# A nanobody interface on archaeal ribosomal protein uL13

Target, large ribosomal subunit protein uL13 from Archaea: MSGMNIDGDNMILGRMANEVAQYLLAGQNVTIVNAEKVIITGNKENIFKRFKHRTDLSDRANPTHGPFFPKTPARIVRRTIRGMLPWRKPSGRAAYRRLRVFEGVPETLDGTDFTKIENADGARLGTHKIMRVDELSRYLRGE

Starting nanobody (VHH): DVQLVESGGGLVQPGGSLRLSCAASESITRRNILAWYRQGPGEQRELVAVILSGDRINYADSVKGRFTISRDNAKNMVYLLMSNLRPEDTAVYYCNRTVDAPWGQGTQVTVSS

Backbone model:
Amino acid sequence: MSGMNIDGDNMILGRMANEVAQYLLAGQNVTIVNAEKVIITGNKENIFKRFKHRTDLSDRANPTHGPFFPKTPARIVRRTIRGMLPWRKPSGRAAYRRLRVFEGVPETLDGTDFTKIENADGARLGTHKIMRVDELSRYLRGE
Amino acid sequence: DVQLVESGGGLVQPGGSLRLSCAASESITRRNILAWYRQGPGEQRELVAVILSGDRINYADSVKGRFTISRDNAKNMVYLLMSNLRPEDTAVYYCNRTVDAPWGQGTQVTVSS
Repeated sequence: MSGMNIDGDNMILGRMANEVAQYLLAGQNVTIVNAEKVIITGNKENIFKRFKHRTDLSDRANPTHGPFFPKTPARIVRRTIRGMLPWRKPSGRAAYRRLRVFEGVPETLDGTDFTKIENADGARLGTHKIMRVDELSRYLRGE
Repeated sequence: DVQLVESGGGLVQPGGSLRLSCAASESITRRNILAWYRQGPGEQRELVAVILSGDRINYADSVKGRFTISRDNAKNMVYLLMSNLRPEDTAVYYCNRTVDAPWGQGTQVTVSS
């Protein structure tokens, strides 16, 4: 079965992630490109606080357990989708393995037709405040 | 818990049409993922068509333009309308909610002269 190829540019993170999680659970391979251009709606300070809190929870487990909440755009998107899967079940872990996420568009995918997830498209937002994932990433990395 | 029963398979000539049905033992809502899969002789089971929550639909490339998935929530039914059938569509067809939910018996579709 061919996979889904999604252009993340201007896709609302939470809405896109929820739909992608469903495709993954149905057994579909999913590739997302332009992860840095995915958007998050809402007040920037609240978004920063929420994601910083996740980072702090990871640090709280740090003395005995490895990975921090990731701070790169592709990894932020991947982790958001993982959070919508039944991670404690083998089915959720198998679904997660069907997911690939990239910043920009890799050369190996040149000429690939990418689609938008209509329900997640930020083009339909009016006056909503938005922040791109690359901006969030810079904040989390201290830039 | 939820049992899904496939029906409507049969023998058909190339270029023919069939409509497969999938009946659920319990209520299926618009929030459920509903999908058709198939397994050809000696092959792995593959996703053919899926309806996501909110009625967004996707198809395998091999069946785009020939197959149509739909559902009737009032009757707890999912359908797969197959047209312009080819010998390579020969398979046991299954409906399911996710790949890790229990599988039914399936319904055999055979496309042959």

Residues are numbered sequentially along each chain, not by an antibody scheme. The site centers on a target helix carrying E19, Q22, Y23, L25 and A26. In the starting design, the binder's CDR1 and CDR2 lie along this helix, its CDR3 meets target L25 and S91, and its framework reaches target A26, Q28 and the N-terminal M1 and S2.

Every structure here, and every gain, loss or tie in binding, is a computational estimate rather than a measurement. Each round makes one change to the running best, which at first is the starting design.

## CDR3 and the CDR2 contact with target Q22

Round 1 makes the CDR3 change T98W, and predicted affinity shows a steep decline from the running best. The binder's threonine rests against target L25, whereas the tryptophan variant cannot be placed on the target with confidence. There are no new contacts to read, but a large indole ring may simply not fit where a compact side chain sits.

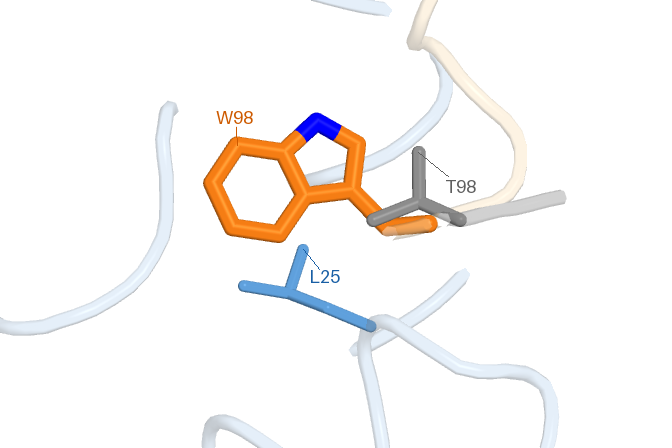
T98W beside target L25, with the old side chain in gray, the new one in orange and target residues in blue. Here and below, any dashes link polar atoms that lie close in one sampled model; some don't hold up in repeat predictions, and the text doesn't count them.

In round 2, D100Y in CDR3 is predicted to weaken binding. The aspartate lies against target S91 and hydrogen bonds to it. Tyrosine instead leans on target P86 and K89, with a hydrogen bond to K89, while binder L47 loses touch with target Q28. The new contacts apparently do not make up for what the small, acidic residue provides.

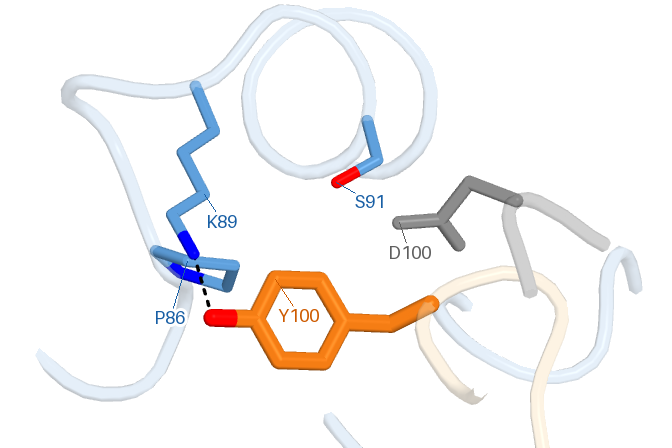
D100Y with target P86, K89 and S91.

For the S53N variant of round 3, the computed strength of binding holds steady. Binder S53, in CDR2, hydrogen bonds to target Q22 through both backbone and side chain. Asparagine keeps only the backbone bond, which suggests that the serine's side-chain bond to Q22 is dispensable. The running best keeps S53.

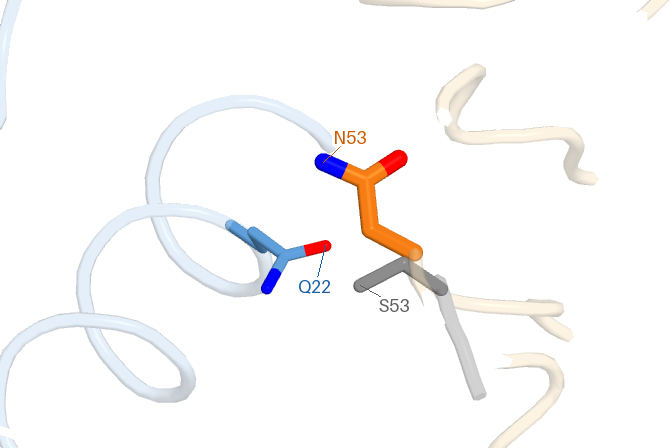
S53N with target Q22.

Round 4's change, D100N, seems to hurt predicted binding. Asparagine still touches target S91 but no longer hydrogen bonds to it. It is nearly the size of aspartate, so together with D100Y this points to the carboxylate itself, a strong hydrogen-bond acceptor that also suits a patch near the basic target residues K89 and R98.

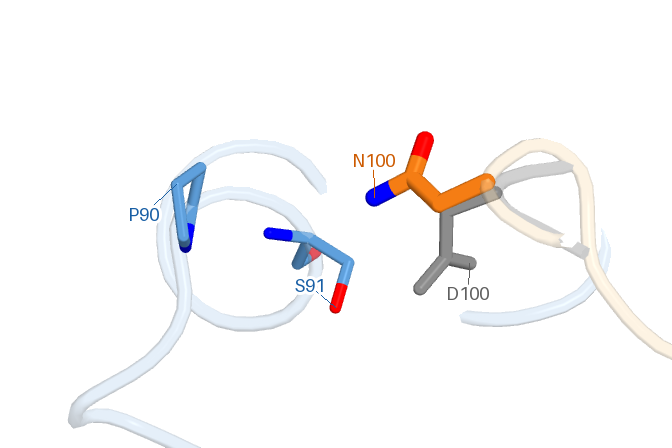
D100N with target P90 and S91.

As a result of V99I in round 5, modelled affinity is neither gained nor lost. This CDR3 position forms a backbone-to-backbone hydrogen bond with target L25. Isoleucine preserves it and adds contact with target A26 and G27, but the extra surface brings no evident benefit. The starting design remains the running best.

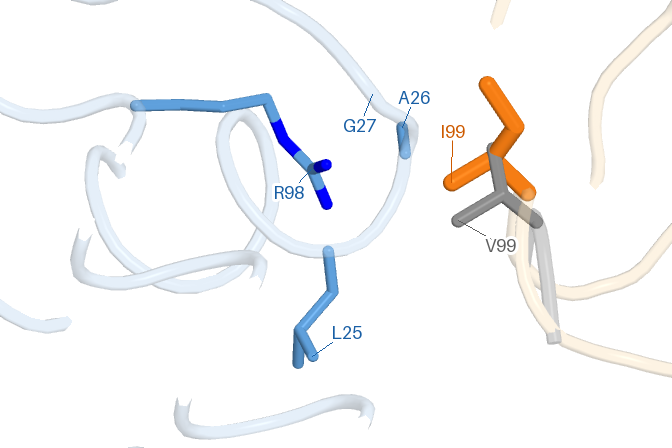
V99I with target L25, A26, G27 and R98.

## Around the end of the target helix

Round 6 tries V50A in CDR2, and predicted affinity falls below that of the running best. Valine sits against the ring of target Y23, while alanine makes no lasting contact and the binder shifts. In the new pose, binder V99 touches target G27, and binder D100 trades its hydrogen bond to target S91 for a salt bridge with target R98. Valine's nonpolar bulk probably helps seat the binder.

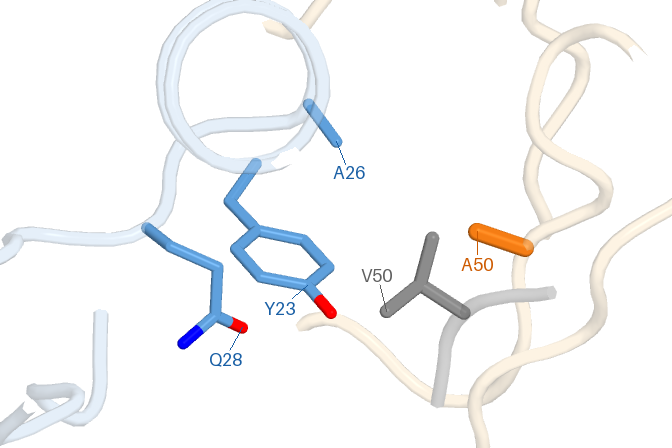
V50A with target Y23, A26 and Q28.

With V50K in round 7, the prediction is much weaker binding. In place of valine's contact with target Y23, the model offers no reliable arrangement of the complex. A long, charged side chain is plausibly hard to bury here. With alanine also unfavorable, the position appears to suit a medium-sized hydrophobic residue.

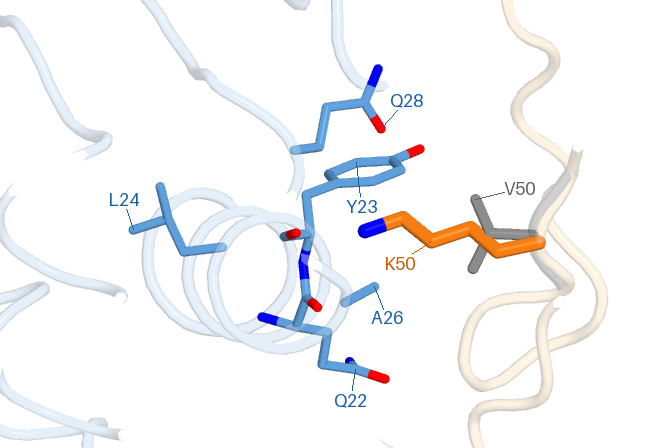
V50K laid onto the earlier design's pose, with target Q22, Y23, L24, A26 and Q28.

For round 8's V99L variant, the predicted strength of binding grows. Leucine retains the backbone hydrogen bond to target L25 and adds contact with target A26 and G27. Elsewhere, binder L47 moves from target Q28 to G27, and binder R56 gives up its salt bridge with target E19 to touch target M4 and hydrogen bond to target T115.

Isoleucine reaches the same target residues without a gain, so the local contacts alone do not explain the result. Leucine branches farther from the backbone, and that shape may let the wider interface settle differently. V99L is carried forward in the new running best.

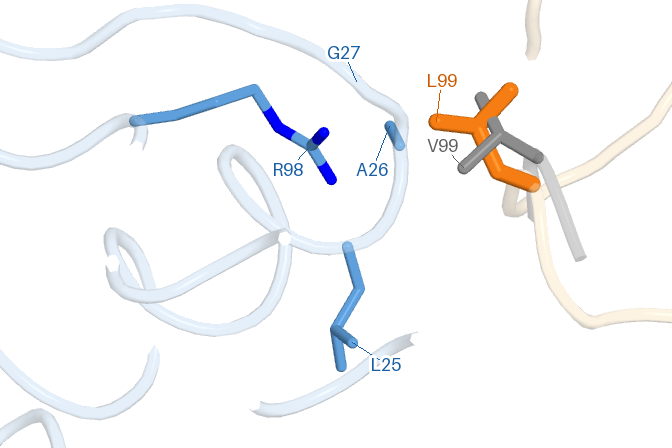
V99L with target L25, A26, G27 and R98.

## CDR1 and CDR2 along target E19, Q22 and Y23

The S53L change in round 9 seems to reduce predicted binding. In the running best, binder S53 now hydrogen bonds to target E19 and Y23 rather than Q22. Leucine touches both residues but cannot bond to them through its side chain, and likely puts a greasy surface against their polar groups.

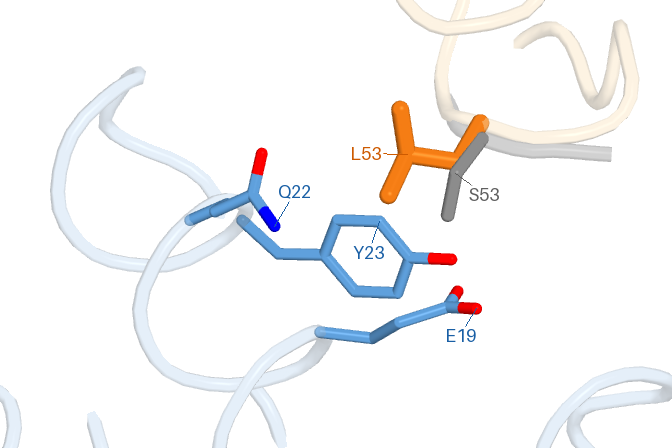
S53L with target E19, Q22 and Y23.

As a result of S53G in round 10, some computed affinity is lost. With no side chain, glycine only grazes target E19, and the hydrogen bonds to target E19 and Y23 disappear. Like leucine, it seems to offer nothing adequate in exchange for the serine hydroxyl.

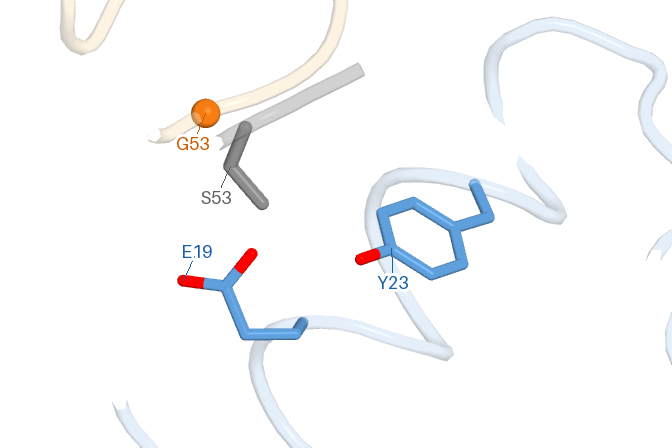
S53G with target E19 and Y23.

Round 11 introduces S53Y, with no real departure from the running best in predicted affinity. Tyrosine also gives up the serine's hydrogen bonds, but it spreads across target E19, Q22 and Y23. That broader contact may compensate, and it indicates room for a large side chain. Serine is retained.

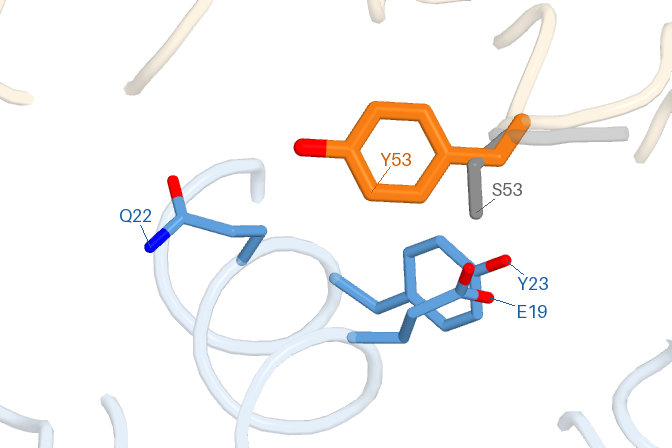
S53Y with target E19, Q22 and Y23.

In round 12, the CDR1 change I33Y is predicted to weaken binding sharply. Isoleucine nestles against target Q22 and Y23, whereas tyrosine keeps only Q22. Binder L47 also slips from target G27 back to Q28, and binder D100 loses a salt bridge that it makes with target K89 in the running best. These distant effects suggest that the ring disturbs how the binder sits on the helix.

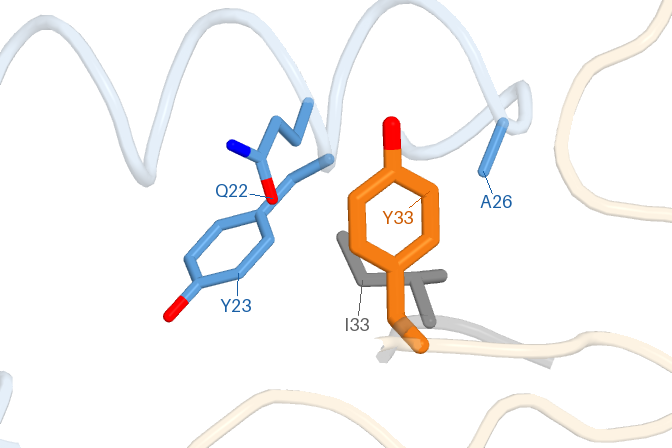
I33Y with target Q22, Y23 and A26.

For the I33L variant in round 13, the modelled strength of binding shrinks. Leucine keeps target Q22 but exchanges Y23 for A26. The salt bridge from binder R30 to target E118 is lost, as are binder L47's contact with target G27 and binder R56's hydrogen bond to target T115. Both replacements at position 33 let go of target Y23, and leucine matches isoleucine in size, so shape seems to matter as well as hydrophobicity.

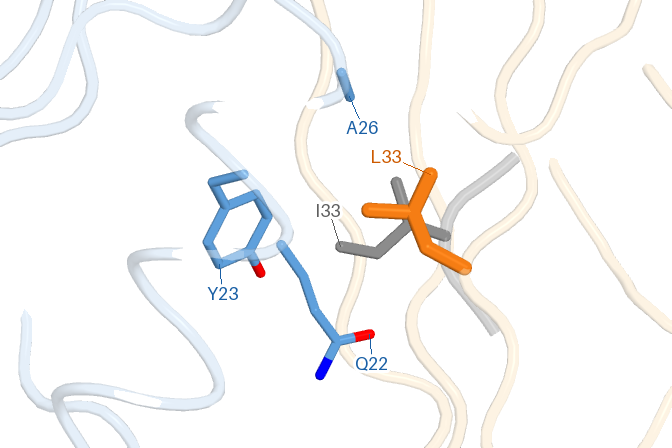
I33L with target Q22, Y23 and A26.

Round 14's S53H change seems to do essentially nothing to predicted binding, and it is not kept. Where serine bonds to target E19 and Y23, histidine bonds to E19 and Q22 and lies against all of them. Across the rounds at this position, every tolerated replacement has a polar group and contacts target Q22, though no particular hydrogen bond appears essential.

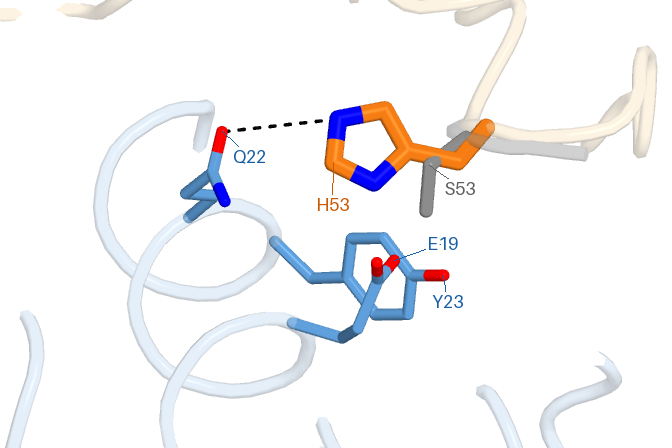
S53H with target E19, Q22 and Y23.

## CDR3 at target L25 and the turn of CDR2

As a result of T98N in round 15, a great deal of predicted affinity is lost. Threonine's contact with target L25 gives way to a glancing approach to L25 and S91, and the pose shifts. Binder I33 moves from target Y23 to L25, and binder L52 and S53 engage target Q22. Binder R30 loses its salt bridge to target E118, and binder L47 leaves target M1. Since tryptophan also fares badly, the position probably depends on threonine's compact, branched shape, with a methyl group suited to a neighboring leucine.

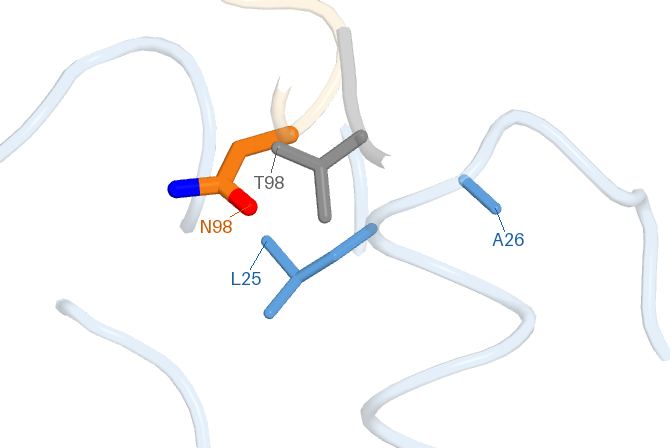
T98N with target L25 and A26.

Round 16 makes the CDR2 change G54E, a predicted improvement over the running best. Glycine has no persistent contact with the target. Glutamate reaches target I117 and E118 and hydrogen bonds to the backbone of target E118 and N119, while binder L52 loses contact with target M4. Backbone NH groups near the start of a helix are good partners for a carboxylate, and these bonds appear to outweigh the like charge of target E118 close by. G54E joins V99L in the running best.

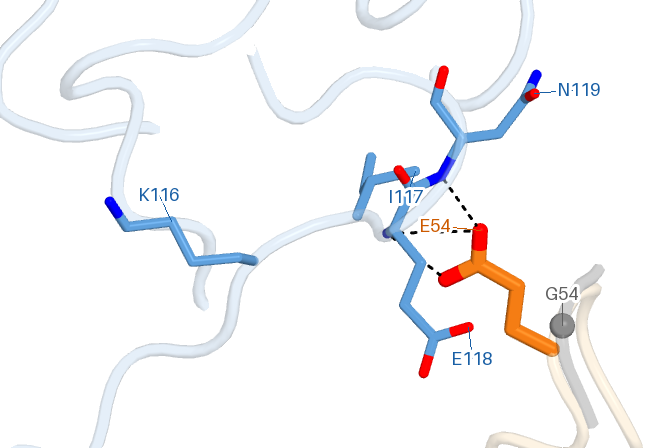
G54E with target K116, I117, E118 and N119.

In round 17, L99H is predicted to leave binding far weaker. Histidine keeps the backbone hydrogen bond to target L25 and the contact with G27, but loses A26. Binder L47 leaves target G27, and binder S53 loses its bonds to target E19 and Y23. Binder R31 and I33 gain backbone hydrogen bonds to target Q22, and binder V50 meets target Y23, evidently without making up the difference. All the residues tried at position 99 keep the bond to L25, so the side chain likely decides the outcome, with aliphatic ones fitting better than a polar ring.

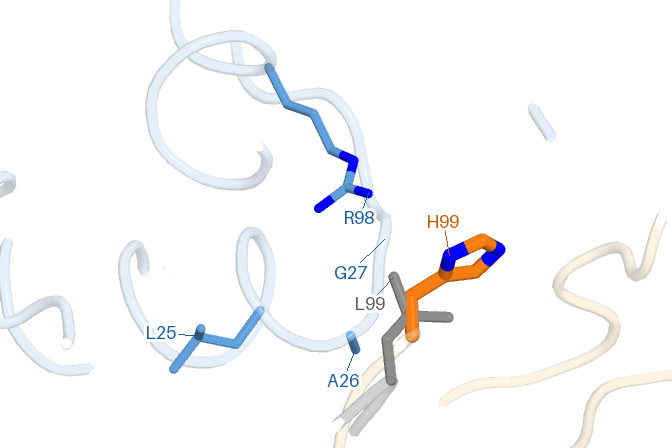
L99H with target L25, A26, G27 and R98.

## The resulting interface

The best design overall comes from round 16 and carries V99L and G54E. It is predicted to bind far better than the starting design, and its modelled interface is of moderate confidence.

Its sequence: DVQLVESGGGLVQPGGSLRLSCAASESITRRNILAWYRQGPGEQRELVAVILSEDRINYADSVKGRFTISRDNAKNMVYLLMSNLRPEDTAVYYCNRTLDAPWGQGTQVTVSS

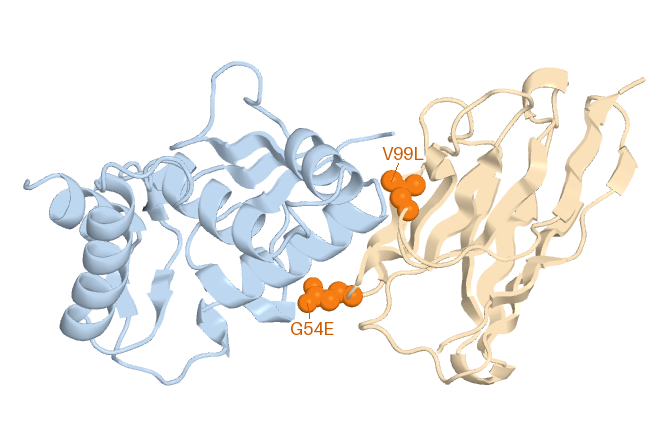
The whole final complex, with the target in pale blue, the binder in pale orange and the side chains that differ from the start as orange spheres.

## What this target wants from a binder

The predictions favor closely fitted side chains along the target helix: binder I33 against target Q22 and Y23, T98 against target L25, and L99 over target A26 and G27. Valine is preferred at binder position 50, although it has no steady target contact in the best design and may act as support.

Around this core they favor polar groups: binder D100 at target S91, and binder E54 at the backbone of target E118 and N119. Binder position 53 is more permissive, with serine, tyrosine and histidine about equal, and asparagine matching serine in the starting design. Binder R30 and R31 form salt bridges with target E118 and E19, and binder Y37, L47, L52, R56, N58 and D61 complete the modelled interface, but none of these is varied.

The predictions argue most strongly against rings at binder positions 33, 98 and 99, asparagine at 98 and lysine at 50. They also disfavor leucine at 33, alanine at 50, leucine or glycine at 53, and removing the carboxylate at 100.